The target is a peptidase inhibitor family I36 protein from Nonomuraea.

Target sequence: MFGIRASLLALTLALTLAGPAGAADGFGRCPDGHLCLFRDFEGNGTIAWFRAGAPNLEPFGVKDARSAWNRTGRSYCLYASPGYVVHNATVPPGHKENLNPEIAYNSVRAC

Starting nanobody, with residues numbered straight along the chain: QVQLVESGGGSVQAGGSLRLSCAASGSVSSLYVMGWFRQAPGKEREGVAALFVGSRKTYYANSVKGRFTVSLDNAKNTVYLQMNSLKPEDTALYYCAAILEPGPYYSGDDEPIYWGQGTQVTVSA

Backbone model:
Amino acid sequence: MFGIRASLLALTLALTLAGPAGAADGFGRCPDGHLCLFRDFEGNGTIAWFRAGAPNLEPFGVKDARSAWNRTGRSYCLYASPGYVVHNATVPPGHKENLNPEIAYNSVRAC
Amino acid sequence: QVQLVESGGGSVQAGGSLRLSCAASGSVSSLYVMGWFRQAPGKEREGVAALFVGSRKTYYANSVKGRFTVSLDNAKNTVYLQMNSLKPEDTALYYCAAILEPGPYYSGDDEPIYWGQGTQVTVSA
């Protein structure tokens, strides 16, 4: 079953026109099957990727991320504080989006 | 495997205080974060306070900041929530949570978060 996601990358990436070809910067750096956070807008800057989450984003360089791409089938919740305190945003399955720059994001987990 | 046992809940009038305890047992050497969540009837479970075991840094929901204090007795692997100036809005089932240190960059399944059974806090006007 999980090999299907890798084997069917082209099918699951119907919404990602510049997937492997755009990997130098931007959203295309996000591996399939992961929630990606990017320090800057439009998938730019430092990237970190997660399957379960992280109770502190600072060590990964994506504290107060400015964009996200959820390449999983689960929702991910972003929190203002480390330790999953103060839920500020939800990134639904498949969503690629810029995040609100006036809001803190310091932890993330599947929810 | 981590087991968490909460105690210290009860009923109190507004303005009162309670102290919750959460004793952790099992594979406690990997504890990374200990925290408190609460769930009021009809609401989603929300994070209230978190403590990072190594750094002792603490974080609080805005609604409890200045009134609640989370602390750790590392020798007993027990986290506490001191709740002062309680309000009826604090009425909820309070859960202890533990997060183990994650492996390298999430190459496996879901990061384990362990929950206690919950202890009821009721604050009457």
């Amino acid at each position: 079953m999980f090999g299907i996601r890798a084997s069917l990358l082209a099918l699951t990436l119907a919404l990602t026109l510049a997937g492997p070809a755009g990997a130098a910067d931007g959203f295309g750096r996000c591996p399939d099957g992961h929630l990606c956070l990017f320090r800057d807008f439009e998938g730019n800057g430092t990237i970190a990727w997660f399957r379960a989450g992280a109770p502190n984003l600072e060590p990964f360089g994506v504290k107060d991320a400015r964009s996200a791409w959820n390449r999983t089938g689960r929702s991910y919740c972003l929190y203002a504080s480390p330790g999953y305190v103060v839920h500020n945003a939800t990134v639904p399955p498949g969503h690629k989006e810029n995040l609100n720059p006036e809001i803190a994001y310091n932890s993330v987990r599947a929810c | 495997q981590v087991q968490l046992v909460e105690s210290g809940g009860g009923s109190v009038q507004a303005g009162g205080s309670l102290r919750l305890s959460c004793a952790a047992s099992g594979s406690v050497s990997s504890l990374y974060v200990m925290g408190w969540f609460r769930q009021a009837p009809g609401k989603e479970r929300e994070g209230v306070a978190a403590l990072f075991v190594g750094s002792r840094k603490t974080y609080y929901a805005n609604s409890v900041k200045g009134r609640f204090t989370v602390s750790l007795d590392n020798a007993k692997n027990t986290v506490y929530l001191q709740m002062n100036s309680l309000k009826p809005e604090d009425t909820a089932l309070y859960y202890c949570a533990a997060i183990l240190e994650p492996g390298p960059y999430y190459s496996g399944d879901d990061e384990p978060i362990y929950w206690g059974q919950g202890t009821q806090v009721t604050v009457s006007a």

Every structure and every verdict on binding below comes from computation, and none has been tested at the bench.

### Trial 1: G108→E + D110→W

Both positions are in CDR3, the binder's longest loop. In the starting design, G108 made only slight contact with the target's R51, and D110 lightly touched R51 and A52. In terms of binding the target, G108→E + D110→W presumably made the binder far inferior to the starting design, which stayed the best. The prediction gave no trustworthy pose, so there are no new contacts to read. Both mutations put a larger side chain into this stretch, and crowding is a plausible reason, though the pair can't be split.

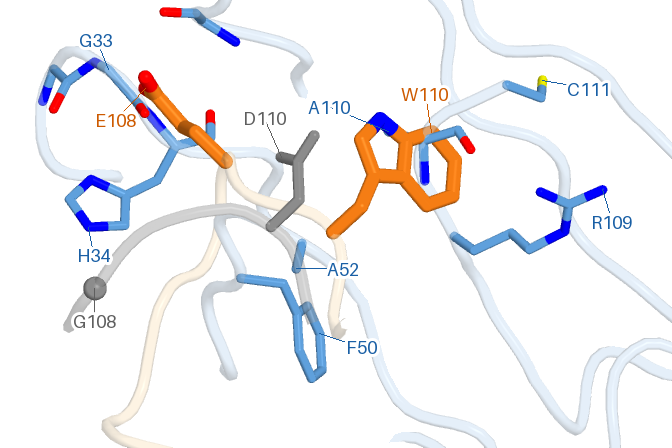
Close-up of G108→E + D110→W laid onto the earlier pose, with the old side chains in gray, the new ones in orange and target residues, including F50, A52 and R109, in blue. Throughout, dashed lines are the polar contacts of just the one model drawn; the description keeps to bonds found in a majority of the models.

### Trial 2: Y59→W + E111→R

Y59, in CDR2, rested against the target's S81 and P82. E111, in CDR3, brushed a run of target residues: A52, G53, A54, P55 and Y84. What happened to predicted binding with Y59→W + E111→R was that it went down, by a wide margin, and the starting design was kept. Again the model settled on no reliable placement. One mutation enlarged an aromatic side chain and the other turned a negative charge positive. Either could have hurt, and this design can't say which did.

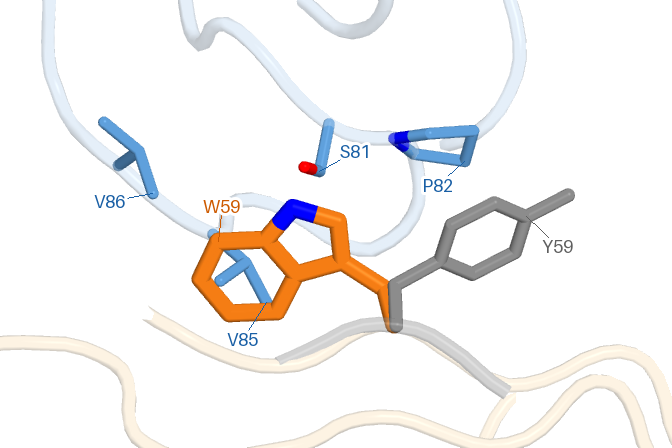
Close-up of Y59→W laid onto the earlier pose, near the target's S81, P82, V85 and V86.

### Trial 3: I99→V

I99 sits near the start of CDR3, where it lay against the target's P55 and Y84. The mutation trims it by one carbon and keeps it greasy. With I99→V, the binder's complex with the target was predicted to form much more readily, and this became the best design so far. V99 still met P55 and Y84, but the whole pose shifted, and the binder's framework residue F37 gained contact with the target's R109. My inference is that a slimmer nonpolar side chain let the two surfaces settle together better.

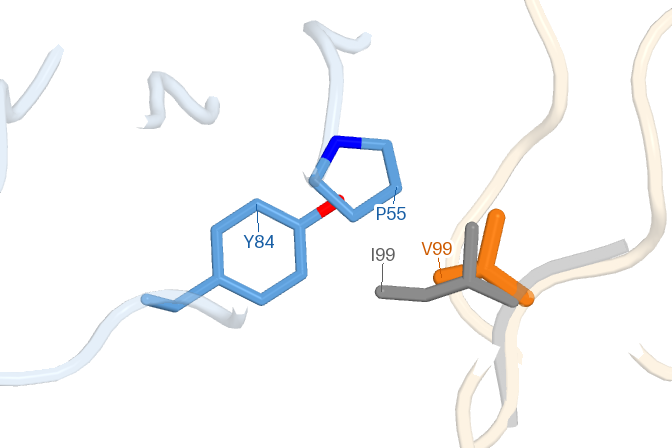
Close-up of I99→V, with the old binder laid onto the new pose, beside the target's P55 and Y84.

### Trial 4: V33→Y + D110→N

V33, in CDR1, touched only the target's P55. After the shift in pose, D110 was well engaged: it lay against F50, R51, A52 and G53 and hydrogen-bonded to the backbone of the last three. V33→Y + D110→N and binding to the target. Predicted direction: upward, by a plain margin, so both mutations were carried forward. Y33 kept P55 and added G83 and Y84, while N110 was left with a light touch on R51. The wider reach of the tyrosine ring probably outweighed what was lost at 110, but the two changes came together.

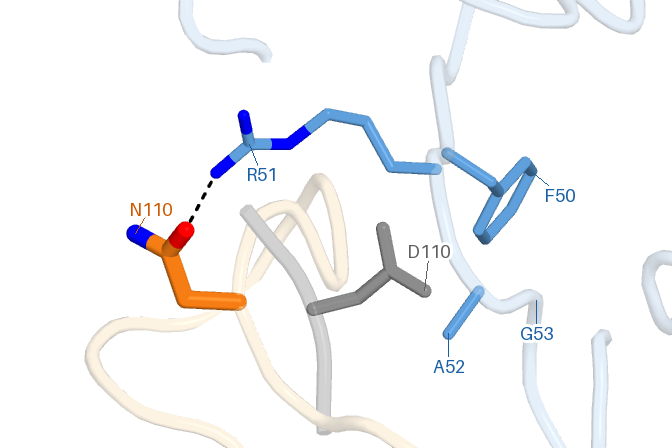
Close-up of D110→N, with the target's F50, R51, A52 and G53.

### Trial 5: Y33→D

This mutation swapped the new tyrosine, which was touching the target's P55, G83 and Y84, for a short, charged side chain. The Y33→D variant looked like a much worse binder than the best design so far, as far as the model can tell, and it was dropped. No dependable pose came out of it. Aspartate has no ring to lay against a proline and a tyrosine, which likely explains the loss.

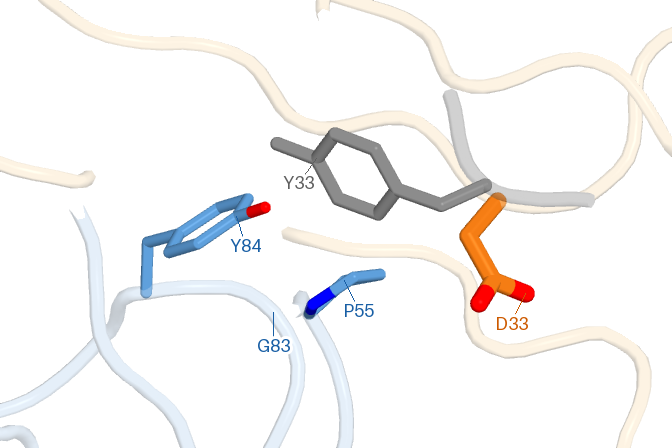
Close-up of Y33→D laid onto the earlier pose, with the target's P55, G83 and Y84.

### Trial 6: Y32→F + V99→S

Y32 in CDR1 and V99 in CDR3 both leaned on the same target residue, P55. Y32→F removes a hydroxyl, while V99→S exchanges a greasy side chain for a smaller, polar one. In terms of binding the target, Y32→F + V99→S presumably made the binder inferior to the best design so far, which stayed in place. F32 held on to P55, but S99 only grazed it. That points toward the serine, which offers P55 less nonpolar surface, without clearing the phenylalanine.

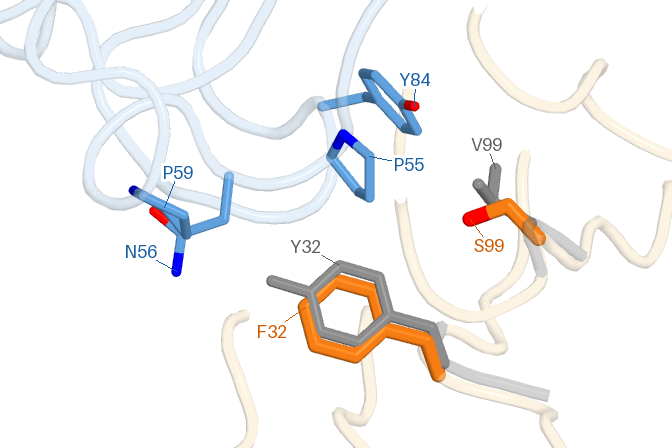
Close-up of Y32→F + V99→S, near the target's P55, N56, P59 and Y84.

### Trial 7: Y33→P + Y105→K

Y33 still covered the target's P55, G83 and Y84. Y105, in CDR3, had no lasting contact with the target at this stage. What happened to predicted binding with Y33→P + Y105→K was that it went down sharply, and neither mutation was kept. The model offered no pose worth reading. Proline takes away the aromatic ring at 33, as aspartate did, so that is the likelier culprit, but the lysine at 105 was never tested alone.

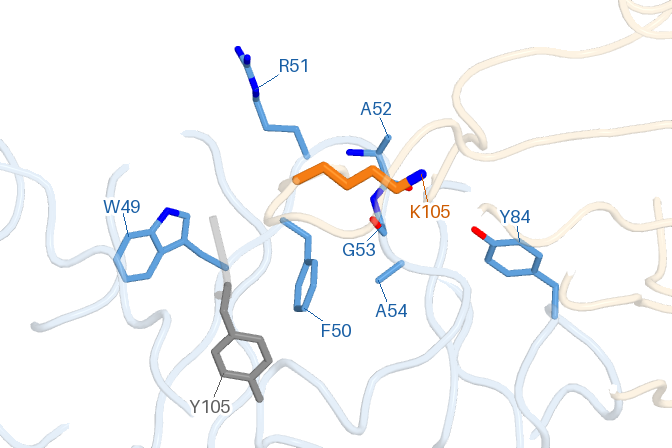
Close-up of Y105→K laid onto the earlier pose, with nearby target residues including F50, R51, A54 and Y84.

### Trial 8: Y33→W

Here one aromatic residue replaced another at the spot facing the target's P55, G83 and Y84. With Y33→W, the binder's complex with the target was predicted to form far less readily, and Y33 stayed. Yet W33 touched the same three target residues, so the contacts don't explain the drop. Tryptophan is bulkier than tyrosine and lacks its hydroxyl, and either difference might matter.

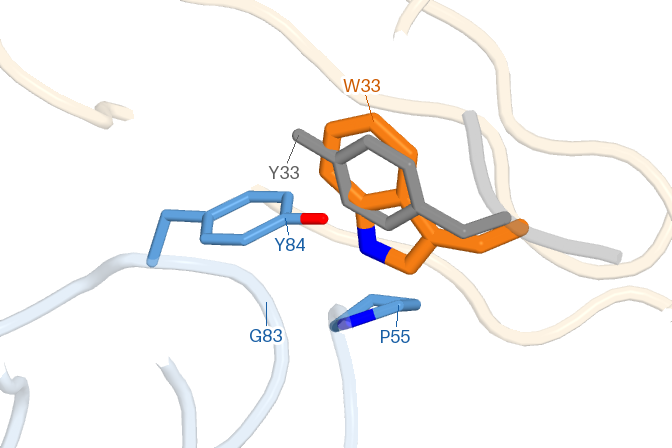
Close-up of Y33→W, with the target's P55, G83 and Y84.

### Trial 9: Y32→F + P112→L

Y32 was in contact with the target's P55, and P112, late in CDR3, lightly met A52. Y32→F + P112→L and binding to the target. Predicted direction: downward, and steeply, so the best design so far was unchanged. No reliable pose was found. Leucine frees a backbone position that proline had kept stiff, which may have loosened the loop. That is only a guess, because Y32→F came along again.

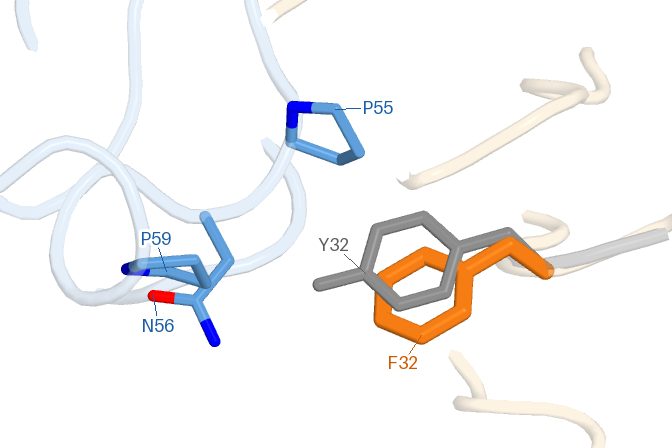
Close-up of Y32→F laid onto the earlier pose, near the target's P55, N56 and P59.

### Trial 10: Y33→V

This mutation put the starting residue back at position 33 while leaving N110 in place. The tyrosine's contacts at stake were, as before, the target's P55, G83 and Y84. The Y33→V variant looked like a far worse binder than the best design so far, by prediction, and was set aside. The model had no confidence in where it docked. This helps with trial 4: with N110 present, the gain seems to depend on Y33. Valine is nonpolar enough for P55 but has neither a ring nor a hydroxyl.

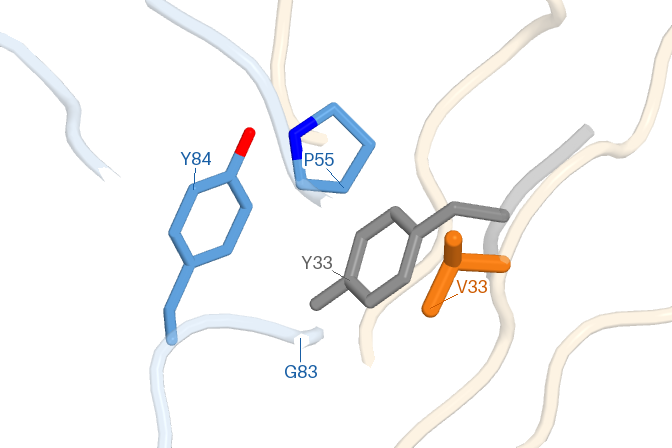
Close-up of Y33→V, with the target's P55, G83 and Y84.

### Trial 11: S107→T

S107, in CDR3, made a marginal contact with the target's W49. Threonine keeps the hydroxyl and adds one methyl group. In terms of binding the target, S107→T presumably made the binder on par with the best design so far, and S107 was retained. T107 met W49 just as lightly. A small change at a lightly used contact had little to alter.

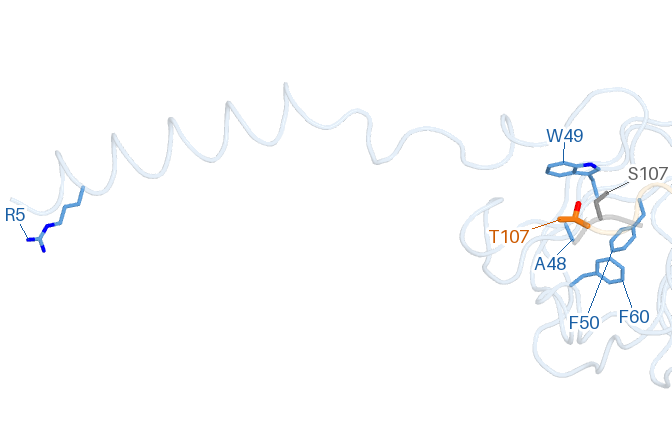
Close-up of S107→T, near target residues including W49, F50 and F60.

### Trial 12: D109→W + P112→Y

D109, in CDR3, formed a salt bridge with the target's R51, and P112 touched A52 lightly. What happened to predicted binding with D109→W + P112→Y was that it went down a long way, and the best design so far stood. No credible pose emerged. Tryptophan carries no charge to pair with R51, a likely cost, although the change at 112 may have contributed too.

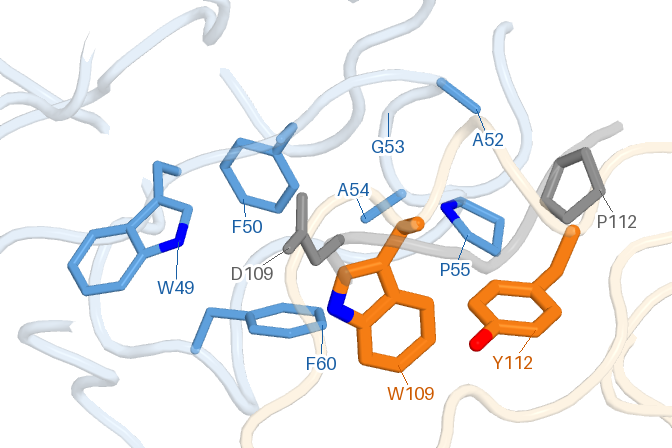
Close-up of D109→W + P112→Y laid onto the earlier pose, near target residues including W49, F50, A52 and P55.

### Trial 13: Y33→Q

Glutamine is polar and uncharged, so it tested position 33 without a ring but also without a charge. Y33 was still covering the target's P55, G83 and Y84. With Y33→Q, the binder's complex with the target was expected to form much less readily, and the tyrosine was kept. The predicted pose couldn't be trusted. Polarity alone evidently doesn't stand in for tyrosine here, and the missing aromatic surface is the probable reason.

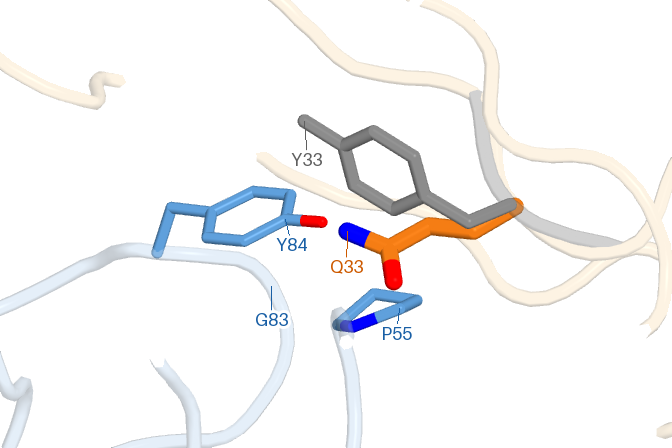
Close-up of Y33→Q laid onto the earlier pose, with the target's P55, G83 and Y84.

### Trial 14: Y59→N + S107→T

Y59 was resting on the target's S81 and P82, and S107 was grazing W49. Y59→N + S107→T and binding to the target. Predicted direction: downward, by a plain margin, so neither mutation was carried on. N59 stayed against S81 and hydrogen-bonded to the backbone of P82, T107 lost its steady contact, and the binder's N110 picked up the target's F50. Since S107→T alone had changed little, Y59→N probably did most of the harm: a new hydrogen bond didn't make up for the lost ring.

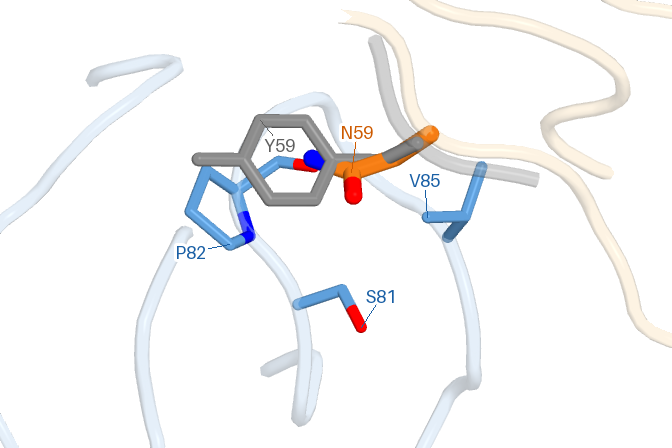
Close-up of Y59→N, with the target's S81, P82 and V85.

### Trial 15: G103→S + P104→D

These neighbors sit in the part of CDR3 where neither had a steady contact with the target. The G103→S + P104→D variant looked like a better binder than the best design so far, by a plain predicted margin, and it became the new best. The contacts hardly account for that: S103 still touched nothing lasting, and D104 only skimmed the target's F60. The pair may act through the loop's own shape, but nothing here shows it, or divides the credit.

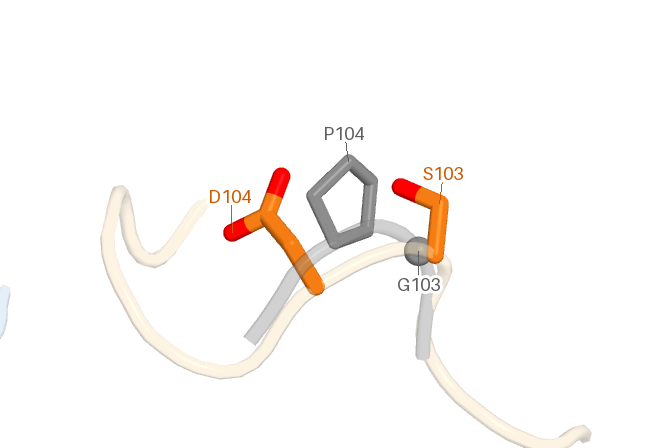
Close-up of G103→S + P104→D, where no target residue is close enough to be drawn.

### Trial 16: A50→I

A50, in CDR2, sat directly against the target's G83. Isoleucine is also nonpolar but much larger. In terms of binding the target, A50→I presumably made the binder far inferior to the best design so far, and alanine stayed. There was no dependable pose to compare. With a small residue facing a glycine, the extra bulk probably had no room.

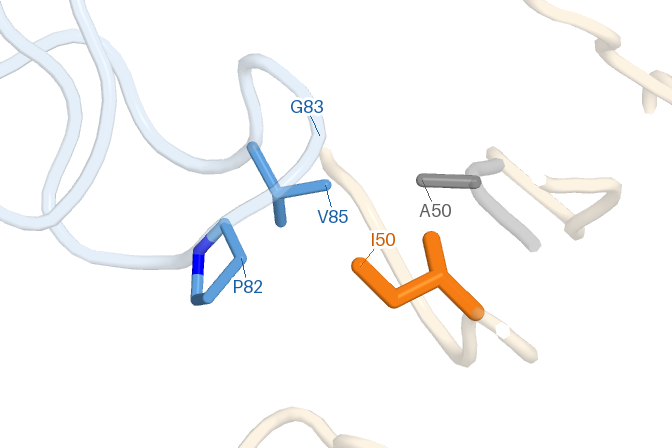
Close-up of A50→I, near the target's P82, G83 and V85.

### Trial 17: V99→L

V99 was holding the target's P55. Leucine is as greasy but one carbon larger. What happened to predicted binding with V99→L was that it went down, plainly though not drastically, so V99 remained. L99 still lay against P55, so the contact list doesn't show the cost. Together with the earlier gain from I99→V, it suggests that this spot prefers the slimmer side chain.

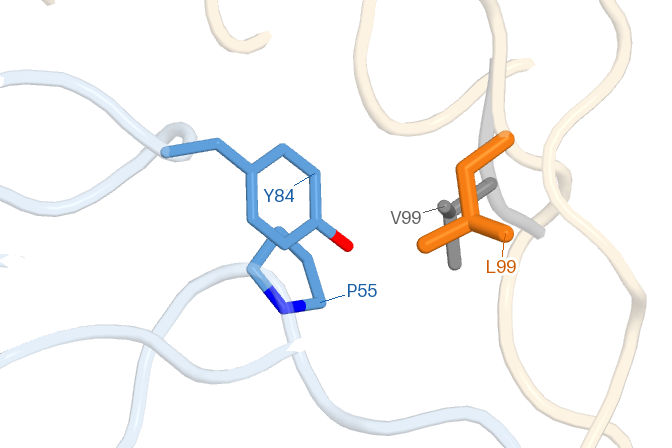
Close-up of V99→L, with the target's P55 and Y84.

### Trial 18: Y33→R + N110→H

Y33 had its usual three target partners, P55, G83 and Y84. N110 was by now hydrogen-bonding to the backbone of the target's G53. With Y33→R + N110→H, the binder's complex with the target was predicted to form far less readily, and both old residues were kept. The model found no convincing pose. Arginine is long but has no aromatic ring, which fits the other losses at 33. What histidine did at 110 can't be separated out.

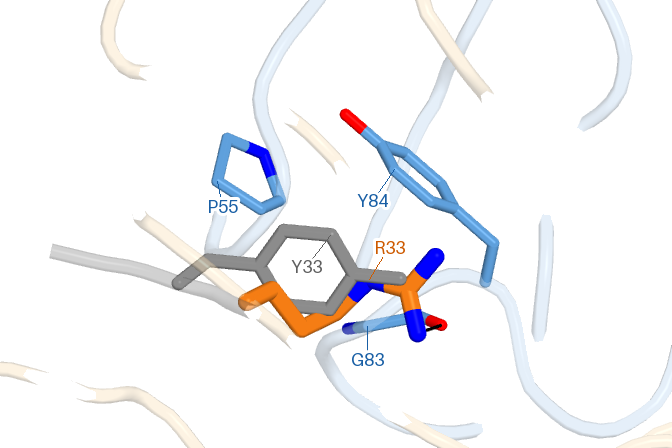
Close-up of Y33→R, with the target's P55, G83 and Y84.

### Trial 19: F52→L + Y59→F

Both residues are in CDR2. F52 was touching the target's P55, N56, P82 and G83, and Y59 was on S81 and P82. F52→L + Y59→F and binding to the target. Predicted direction: downward, by a large margin, which left the best design so far unbeaten. L52 kept only P82, whereas F59 kept both of its partners. The loss of aromatic surface at 52 is the likelier cause, though the hydroxyl missing from 59 could also have counted.

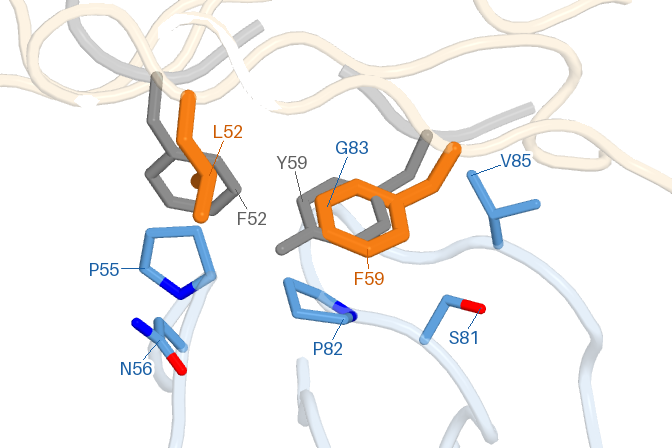
Close-up of F52→L + Y59→F, with target residues including P55, N56, S81, P82 and G83.

### The best design overall

The best design was the one from trial 15. It carries I99→V, V33→Y, D110→N, G103→S and P104→D, and it is predicted to bind far better than the starting nanobody.

Final nanobody sequence: QVQLVESGGGSVQAGGSLRLSCAASGSVSSLYYMGWFRQAPGKEREGVAALFVGSRKTYYANSVKGRFTVSLDNAKNTVYLQMNSLKPEDTALYYCAAVLEPSDYYSGDNEPIYWGQGTQVTVSA

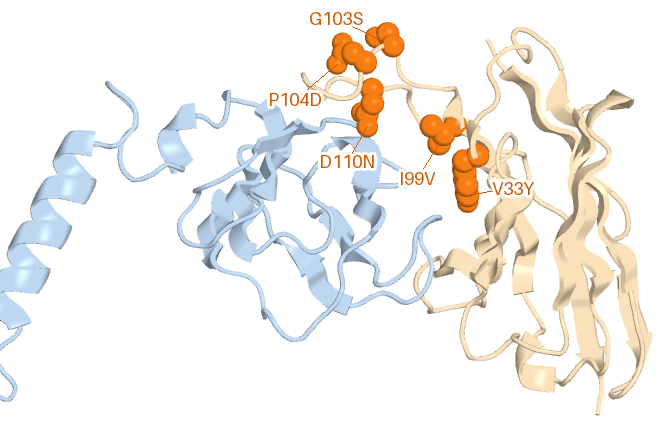
The whole final complex, with the target in pale blue, the binder in pale orange and the side chains that differ from the start as orange spheres.

### What this target wants from a binder

The predictions favor aromatic side chains against the target's P55 and its S81 to Y84 stretch. Y33 is the clearest case: D, P, W, V, Q and R all did far worse there, two of them alongside a second mutation. Tyrosine brings a ring plus a hydroxyl, and none of those six has both, so keep it. F52 and Y59 cover the neighboring surface. Keep both, remembering that Y59→N was the best isolated of the losses there.

Near P55 and G83, size matters as well as greasiness. Position 99 favored valine over isoleucine and leucine, and serine did poorly in a paired change. Position 50 favored alanine; avoid bulk there.

Around the target's R51, keep the negative charge of D109, whose salt bridge is still present in the final model. At 110, asparagine sits in the best design and bonds to the backbone of G53, but its own contribution was never isolated. Large side chains at 108 to 112 came with heavy predicted losses, always in pairs, so treat that as a caution rather than a rule.

Finally, S103 and D104 came with a gain that their contacts don't explain. Keep them together until someone tests them apart.